Design review of a minibinder against a bacterial low molecular weight phosphatase family protein

The binder covered a surface of this phosphatase family protein formed by its N-terminal helix and a nearby strand, where nonpolar side chains lay among charged ones. The 88-residue starting design met it with helices 1 and 3, a strand and the flanking loops.

Target sequence: MIEAAVLRSLAPKHILFLCVANSARSQMGEGIARSMASEVVRISSAGSEPTVVHPQAINALSEVGIDISGHASSEAISVEGTVDAVITLCAEEVCPAWLEPAWRLHWGLPDPAHSGDTLEQEVTAFRAVRDELIRRLTVLFLGTCE

Starting binder: DEEMEELFRELATELSPEDLGEFMREFLEEEEEEDDDDLALVAAGAMYAYMRRNGMPLITFDYYPNNPEFREEVREFARDFLAVLESQ

Predicted complex (target, then binder):
Amino acid sequence: MIEAAVLRSLAPKHILFLCVANSARSQMGEGIARSMASEVVRISSAGSEPTVVHPQAINALSEVGIDISGHASSEAISVEGTVDAVITLCAEEVCPAWLEPAWRLHWGLPDPAHSGDTLEQEVTAFRAVRDELIRRLTVLFLGTCE
Amino acid sequence: DEEMEELFRELATELSPEDLGEFMREFLEEEEEEDDDDLALVAAGAMYAYMRRNGMPLITFDYYPNNPEFREEVREFARDFLAVLESQ
């Protein structure tokens, strides 16, 4: 996870999680990052075609003690302030571009909202995305454990 | 890899112009056949940190897995960066 370690060393003050809908992956990324980051670091999320926060994203993060039930889905154009780093999370779809100067990191993850035919399969997909984000963001905010 | 962990530690401490120049020279001397984006990522980060700290125009590189242009874009910029760094 070299890319996470490099970004950590740059000490970014505003990190944006970006995907198409800002409903699942980027919302979970924001919530997890907020729970780990220093209070002086701004964490934002947005999408190019925003919708609503996915109920299974709320549920998956609630299982690990993170509350995103108050989050809203937002357009990338509405992000305030200078963004130091952008983490894009799209895998199957074309990721939105961020045209302003920022460190860019692409962490393509499967869209959990389209991952199965059953509720159990959907829940499993959300948990898998959550757990992978925790793994990567632990390196970014907390450093390598041992 | 322990070598990469040492490079991250150096990056986090904000390298002096002299140490950064040495690192960039070593980076440019690596064989292109050693096809490893990791060193290029560290080099890009080191240059970015230096430019940000000194109020220089920031340049970004698009890293994603298997981007075939990433290493060469970083190396091309690094040659210009090193020349500027050594001219001061």

Every structure here was computed, and every binding outcome was inferred from those models rather than measured. Each mutant was compared with its parent, the best design at that point. Residues belong to the binder unless marked as the target's.

1. F8I+L41K+Y48L changed F8 in helix 1, which lay against target I2, A5 and V6, and two helix 3 residues: L41, against target I2 and E3, and Y48, against target L10 and W103. The combination was predicted to destabilize the complex. No reliable pose emerged. A charge among nonpolar contacts and the loss of aromatic surface were both plausible causes.

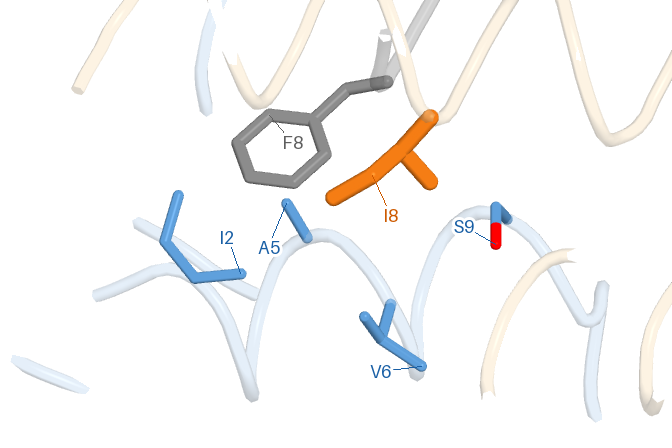
F8I beside target I2, A5, V6 and S9, with the old side chain gray, the new one orange and target residues blue. Here and below, any dashes link polar atoms that lie close in one sampled model; only those that persist from model to model count as bonds in the text.

2. F61D replaced a strand residue that only grazed target R104. Owing to this substitution, the modelled complex weakened. The binder could not be placed with confidence. So slight a contact did not explain the loss, though the ring may have supported the binder's own fold.

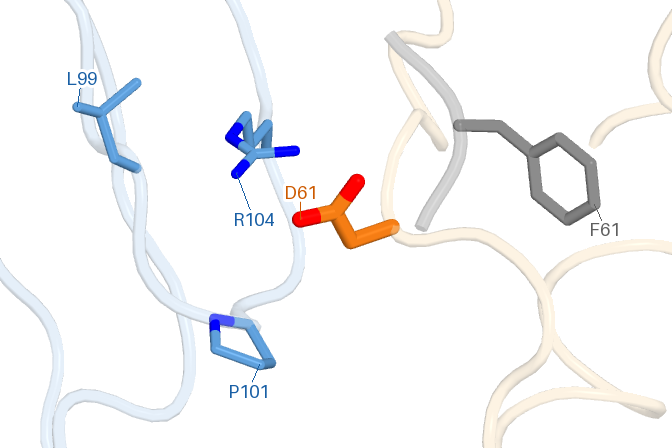
F61D laid onto the parent's pose, near target L99, P101 and R104.

3. F8I+V42I+Y48F altered F8 (against target I2, A5 and V6), Y48 (against target L10 and W103) and V42 in helix 3, which brushed target V6. The binder bearing them was predicted to stick better than the parent, and replaced it. I8 and I42 kept the same partners, while F48 added target A102. Shedding the hydroxyl may have suited this nonpolar patch, but no substitution was tested alone.

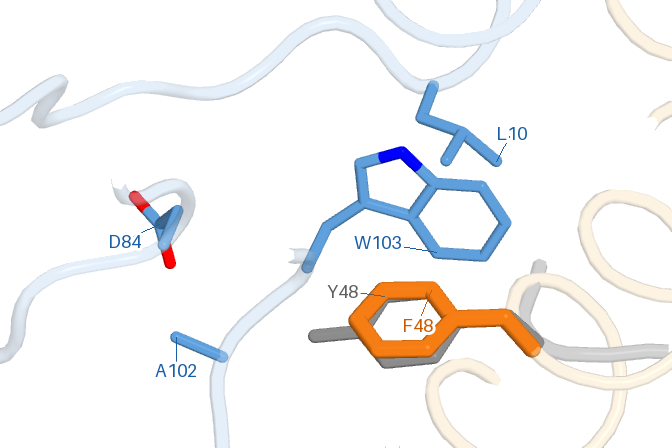
Y48F with target L10, D84, A102 and W103.

4. A12F enlarged a helix 1 residue that scarcely reached target S9. It left predicted stability about unchanged and was not kept. F12 lay against target V6, S9 and L10, and E5 gained a salt bridge to target R8, but I8 lost target A5. The gains and the loss may have offset each other.

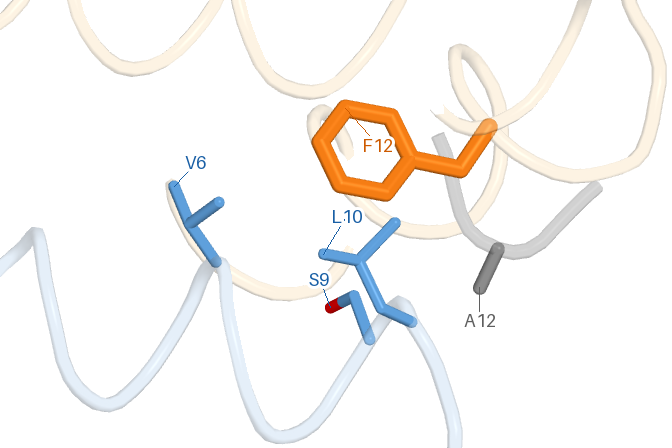
A12F with target V6, S9 and L10, the old binder laid onto the new pose.

5. A12F+F48A+Y64N combined that enlargement near target S9 with changes to F48, which covered target L10, A102 and W103, and loop residue Y64, which rested on target H106. With these substitutions, the computed complex weakened. No dependable pose was found. Stripping the ring from position 48 was a likely cause, though not an isolated one.

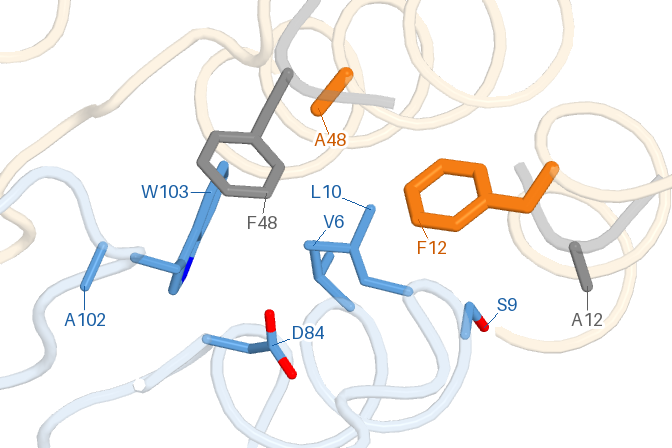
F48A and A12F with target V6, S9, L10, D84, A102 and W103.

6. L11I reshaped a helix 1 side chain that skimmed target V6 and S9. This binder was expected to stick about as well as the parent, which stayed in place. I11 made no lasting target contact, suggesting a peripheral position.

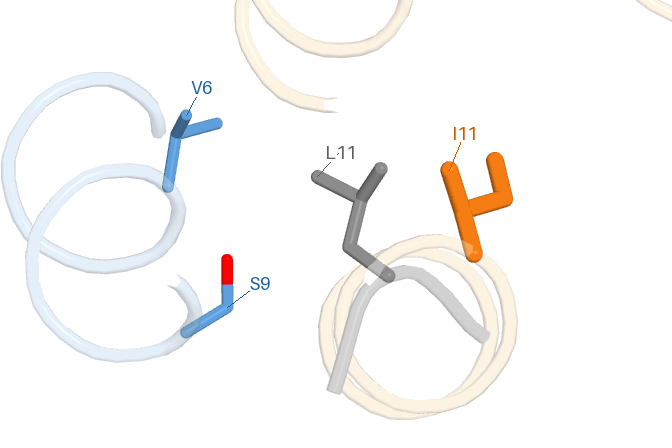
L11I near target V6 and S9.

7. E5Y replaced a helix 1 glutamate that had no consistent target contact. The substitution stabilized the modelled complex and was carried forward. Y5 settled against target M1, I2, A5 and T144. Its broad ring probably helped by covering surface where the two ends of the target chain met.

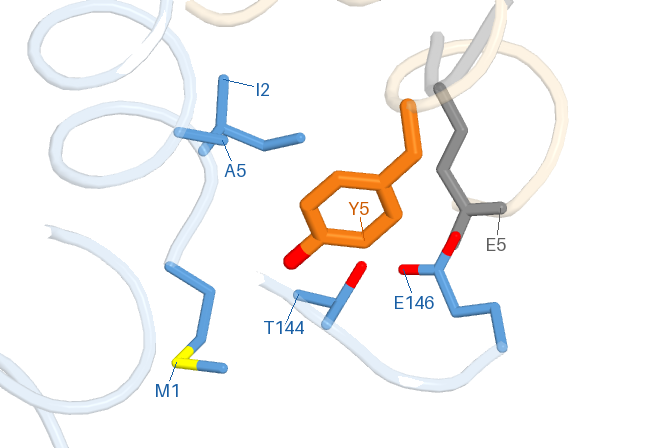
E5Y with target M1, I2, A5, T144 and E146.

8. Y5F+L41I+A44I changed Y5 (against target M1, I2, A5 and T144), L41 (against target I2, E3 and W103) and A44 in helix 3 (against target W103). Owing to this set, the predicted complex weakened greatly. F5 lost target M1, I41 traded target W103 for V6, and M4 left target I2. I44 still met target W103 and may have crowded it, but the effects could not be separated.

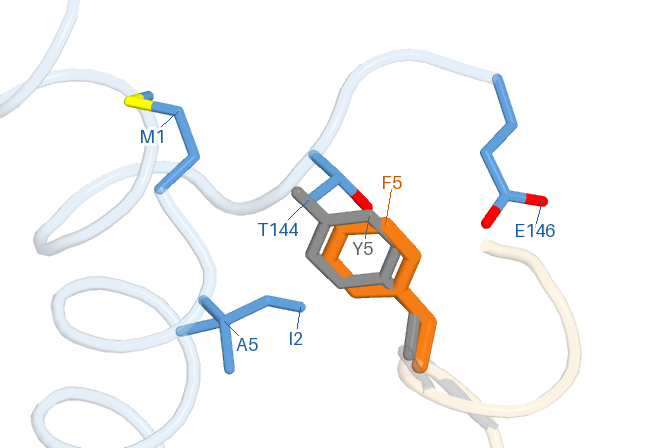
Y5F with target M1, I2, A5, T144 and E146.

9. L41K put a charge where leucine touched target I2, E3 and W103. The binder bearing it was predicted to stick far worse than the parent. No trustworthy pose remained. Despite the nearby target E3, burying a lysine probably cost more than any charge pairing could repay, which may also have affected mutant 1.

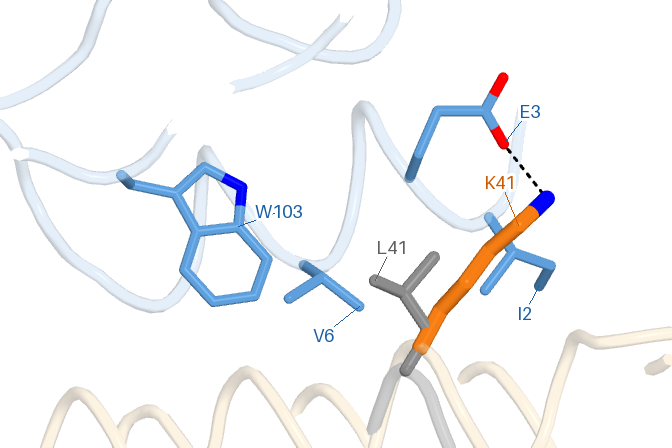
L41K with target I2, E3, V6 and W103.

10. A12F was made in the parent containing Y5, where A12 rested on target S9. It was predicted to stabilize the complex and was kept. F12 reached target L10 as well as S9, plausibly filling space along the target helix. Only E5Y distinguished this mutant from mutant 4, so the benefit apparently depended on Y5.

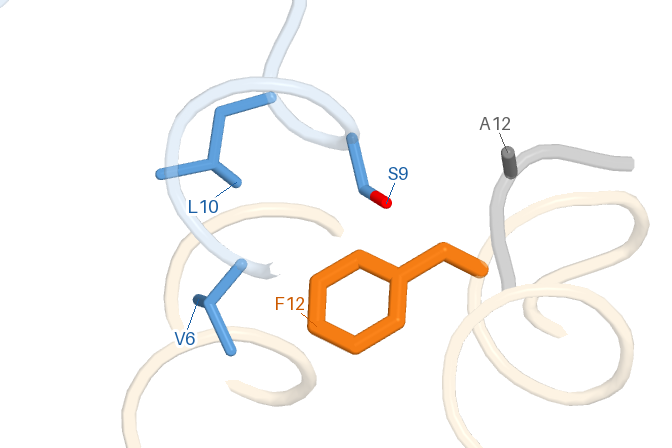
A12F with target V6, S9 and L10.

11. L58G removed a loop side chain that leaned on target P101. As a result, the computed complex weakened sharply. G58 held no steady target contact and L41 lost target W103, although T60 gained packing against target R104. Glycine probably both removed a nonpolar support and loosened the loop leading into the strand.

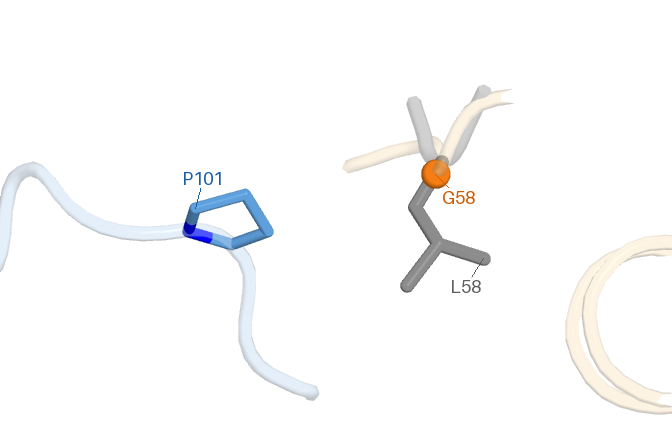
L58G beside target P101.

12. R52K+Y64D changed R52 in helix 3, which hydrogen-bonded to the backbone of target L10, and Y64, by then only grazing target H106. This binder was predicted to stick better than the parent, and succeeded it. K52 formed a salt bridge with target D84, D64 met target H106, and T60 lay against target R104. F61 gained contact with target W103 and a backbone hydrogen bond to target R104, while I8 lost target A5 and L58 lost target P101. The charge pair, closer strand pairing or both could have accounted for the gain.

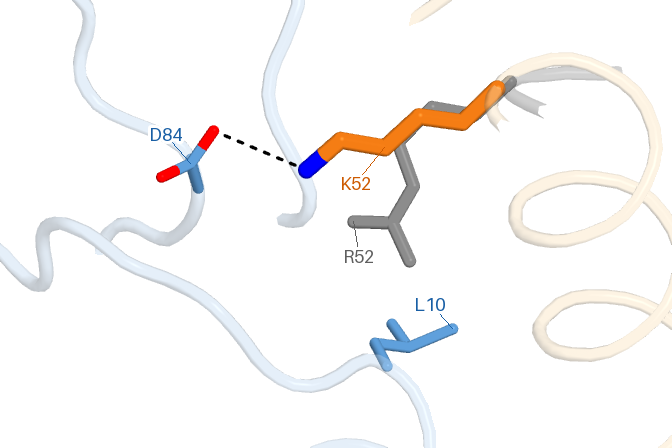
R52K with target L10 and D84.

13. F48Y+D64S restored a hydroxyl to the ring against target L10, A102 and W103, and removed the charge beside target H106. The pair destabilized the modelled complex. S64 kept target H106, but Y48 lost target A102, F61 lost target W103 and its backbone bond to target R104, and D62 no longer packed against that arginine. Either substitution might have disturbed the strand pairing.

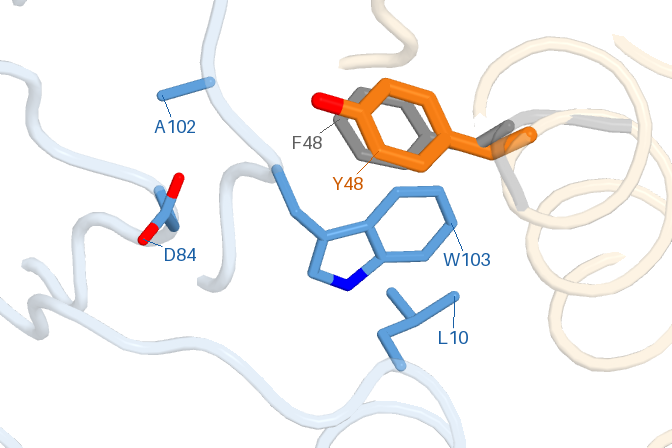
F48Y with target L10, D84, A102 and W103.

14. Y5E+F12A+F48M removed three rings. Y5 had touched target M1, I2, A5 and T144 and hydrogen-bonded to the target M1 backbone, F12 had met target S9, and F48 had covered target L10, A102 and W103. Without them, the predicted complex weakened greatly. E5 and A12 made no steady target contact, M48 lost target A102, and the K52 salt bridge disappeared, although I8 regained target A5. Undoing two earlier gains probably explained much of the decline.

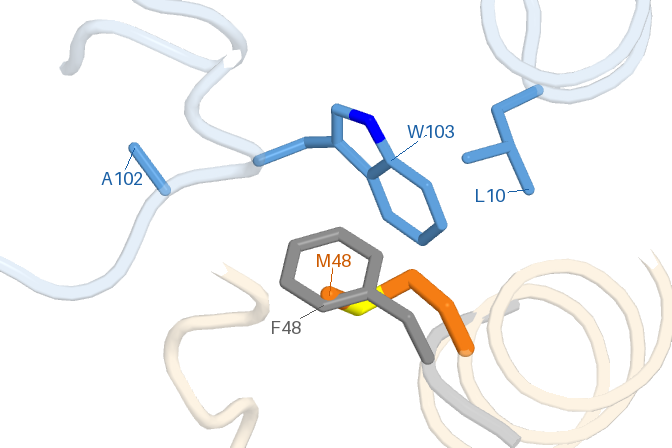
F48M with target L10, A102 and W103.

15. Y5W+F48M+T60S changed Y5 at the target's chain ends, F48 on the patch around target W103, and loop residue T60 against target R104. The binder bearing them was expected to stick far worse than the parent. W5 kept only target A5 and T144, and M48 only target W103. I8 lost target V6, and K52 its salt bridge. S60 hydrogen-bonded to the target A102 backbone and F12 reached target V6, apparently too little to compensate, though no single substitution could be blamed.

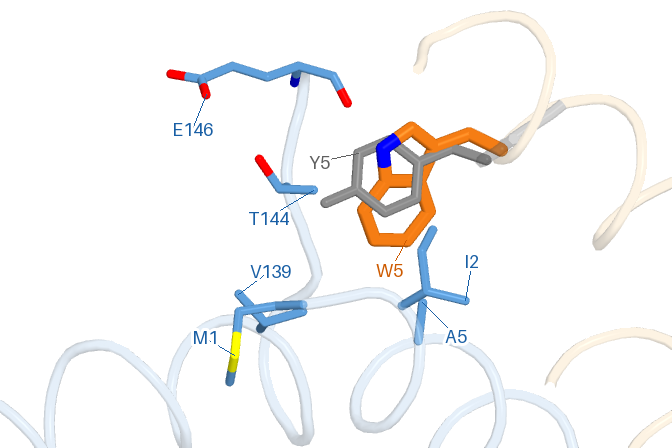
Y5W with target M1, I2, A5, V139, T144 and E146.

16. L41V shortened the side chain touching target I2, E3 and W103. It left computed stability about the same, and the parent was retained. V41 touched target E3 and V6, and L58 regained target P101. The position seemed to tolerate a smaller nonpolar residue far better than a lysine.

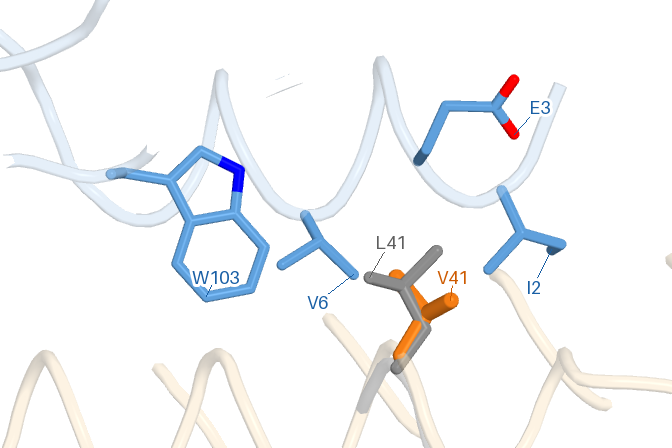
L41V with target I2, E3, V6 and W103.

The best design overall was mutant 12, which carried E5Y+F8I+A12F+V42I+Y48F+R52K+Y64D. It had a confidently modelled interface and was predicted to bind far better than the starting design.

Final binder: DEEMYELIRELFTELSPEDLGEFMREFLEEEEEEDDDDLALIAAGAMFAYMKRNGMPLITFDYDPNNPEFREEVREFARDFLAVLESQ

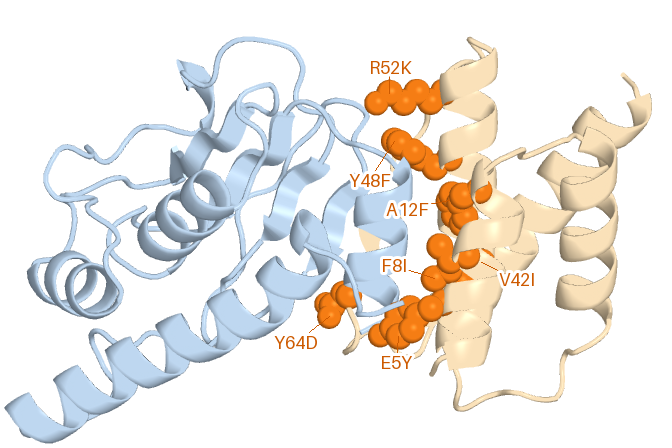
The final complex, with the target pale blue, the binder pale orange and side chains that differ from the start as orange spheres.

Along the target's N-terminal helix, the predictions favored nonpolar cover from M4, Y5, I8, F12 and L41. Tyrosine at 5 had the clearest support, and phenylalanine at 12 helped once it was present. Position 41 suited leucine or valine. Over target L10, A102 and W103, the favored designs had phenylalanine at 48 and alanine at 44, although neither position was varied alone.

Along the target strand, the predictions favored keeping L58 and F61, with F61 and Y63 pairing with the target backbone and D62 forming a salt bridge to target R104. Lysine at 52, facing target D84, and aspartate at 64, beside target H106, were favored as a pair. The models argued directly against lysine at 41, glycine at 58 and aspartate at 61, and, less directly, against replacing Y5 or F48, even with another aromatic residue.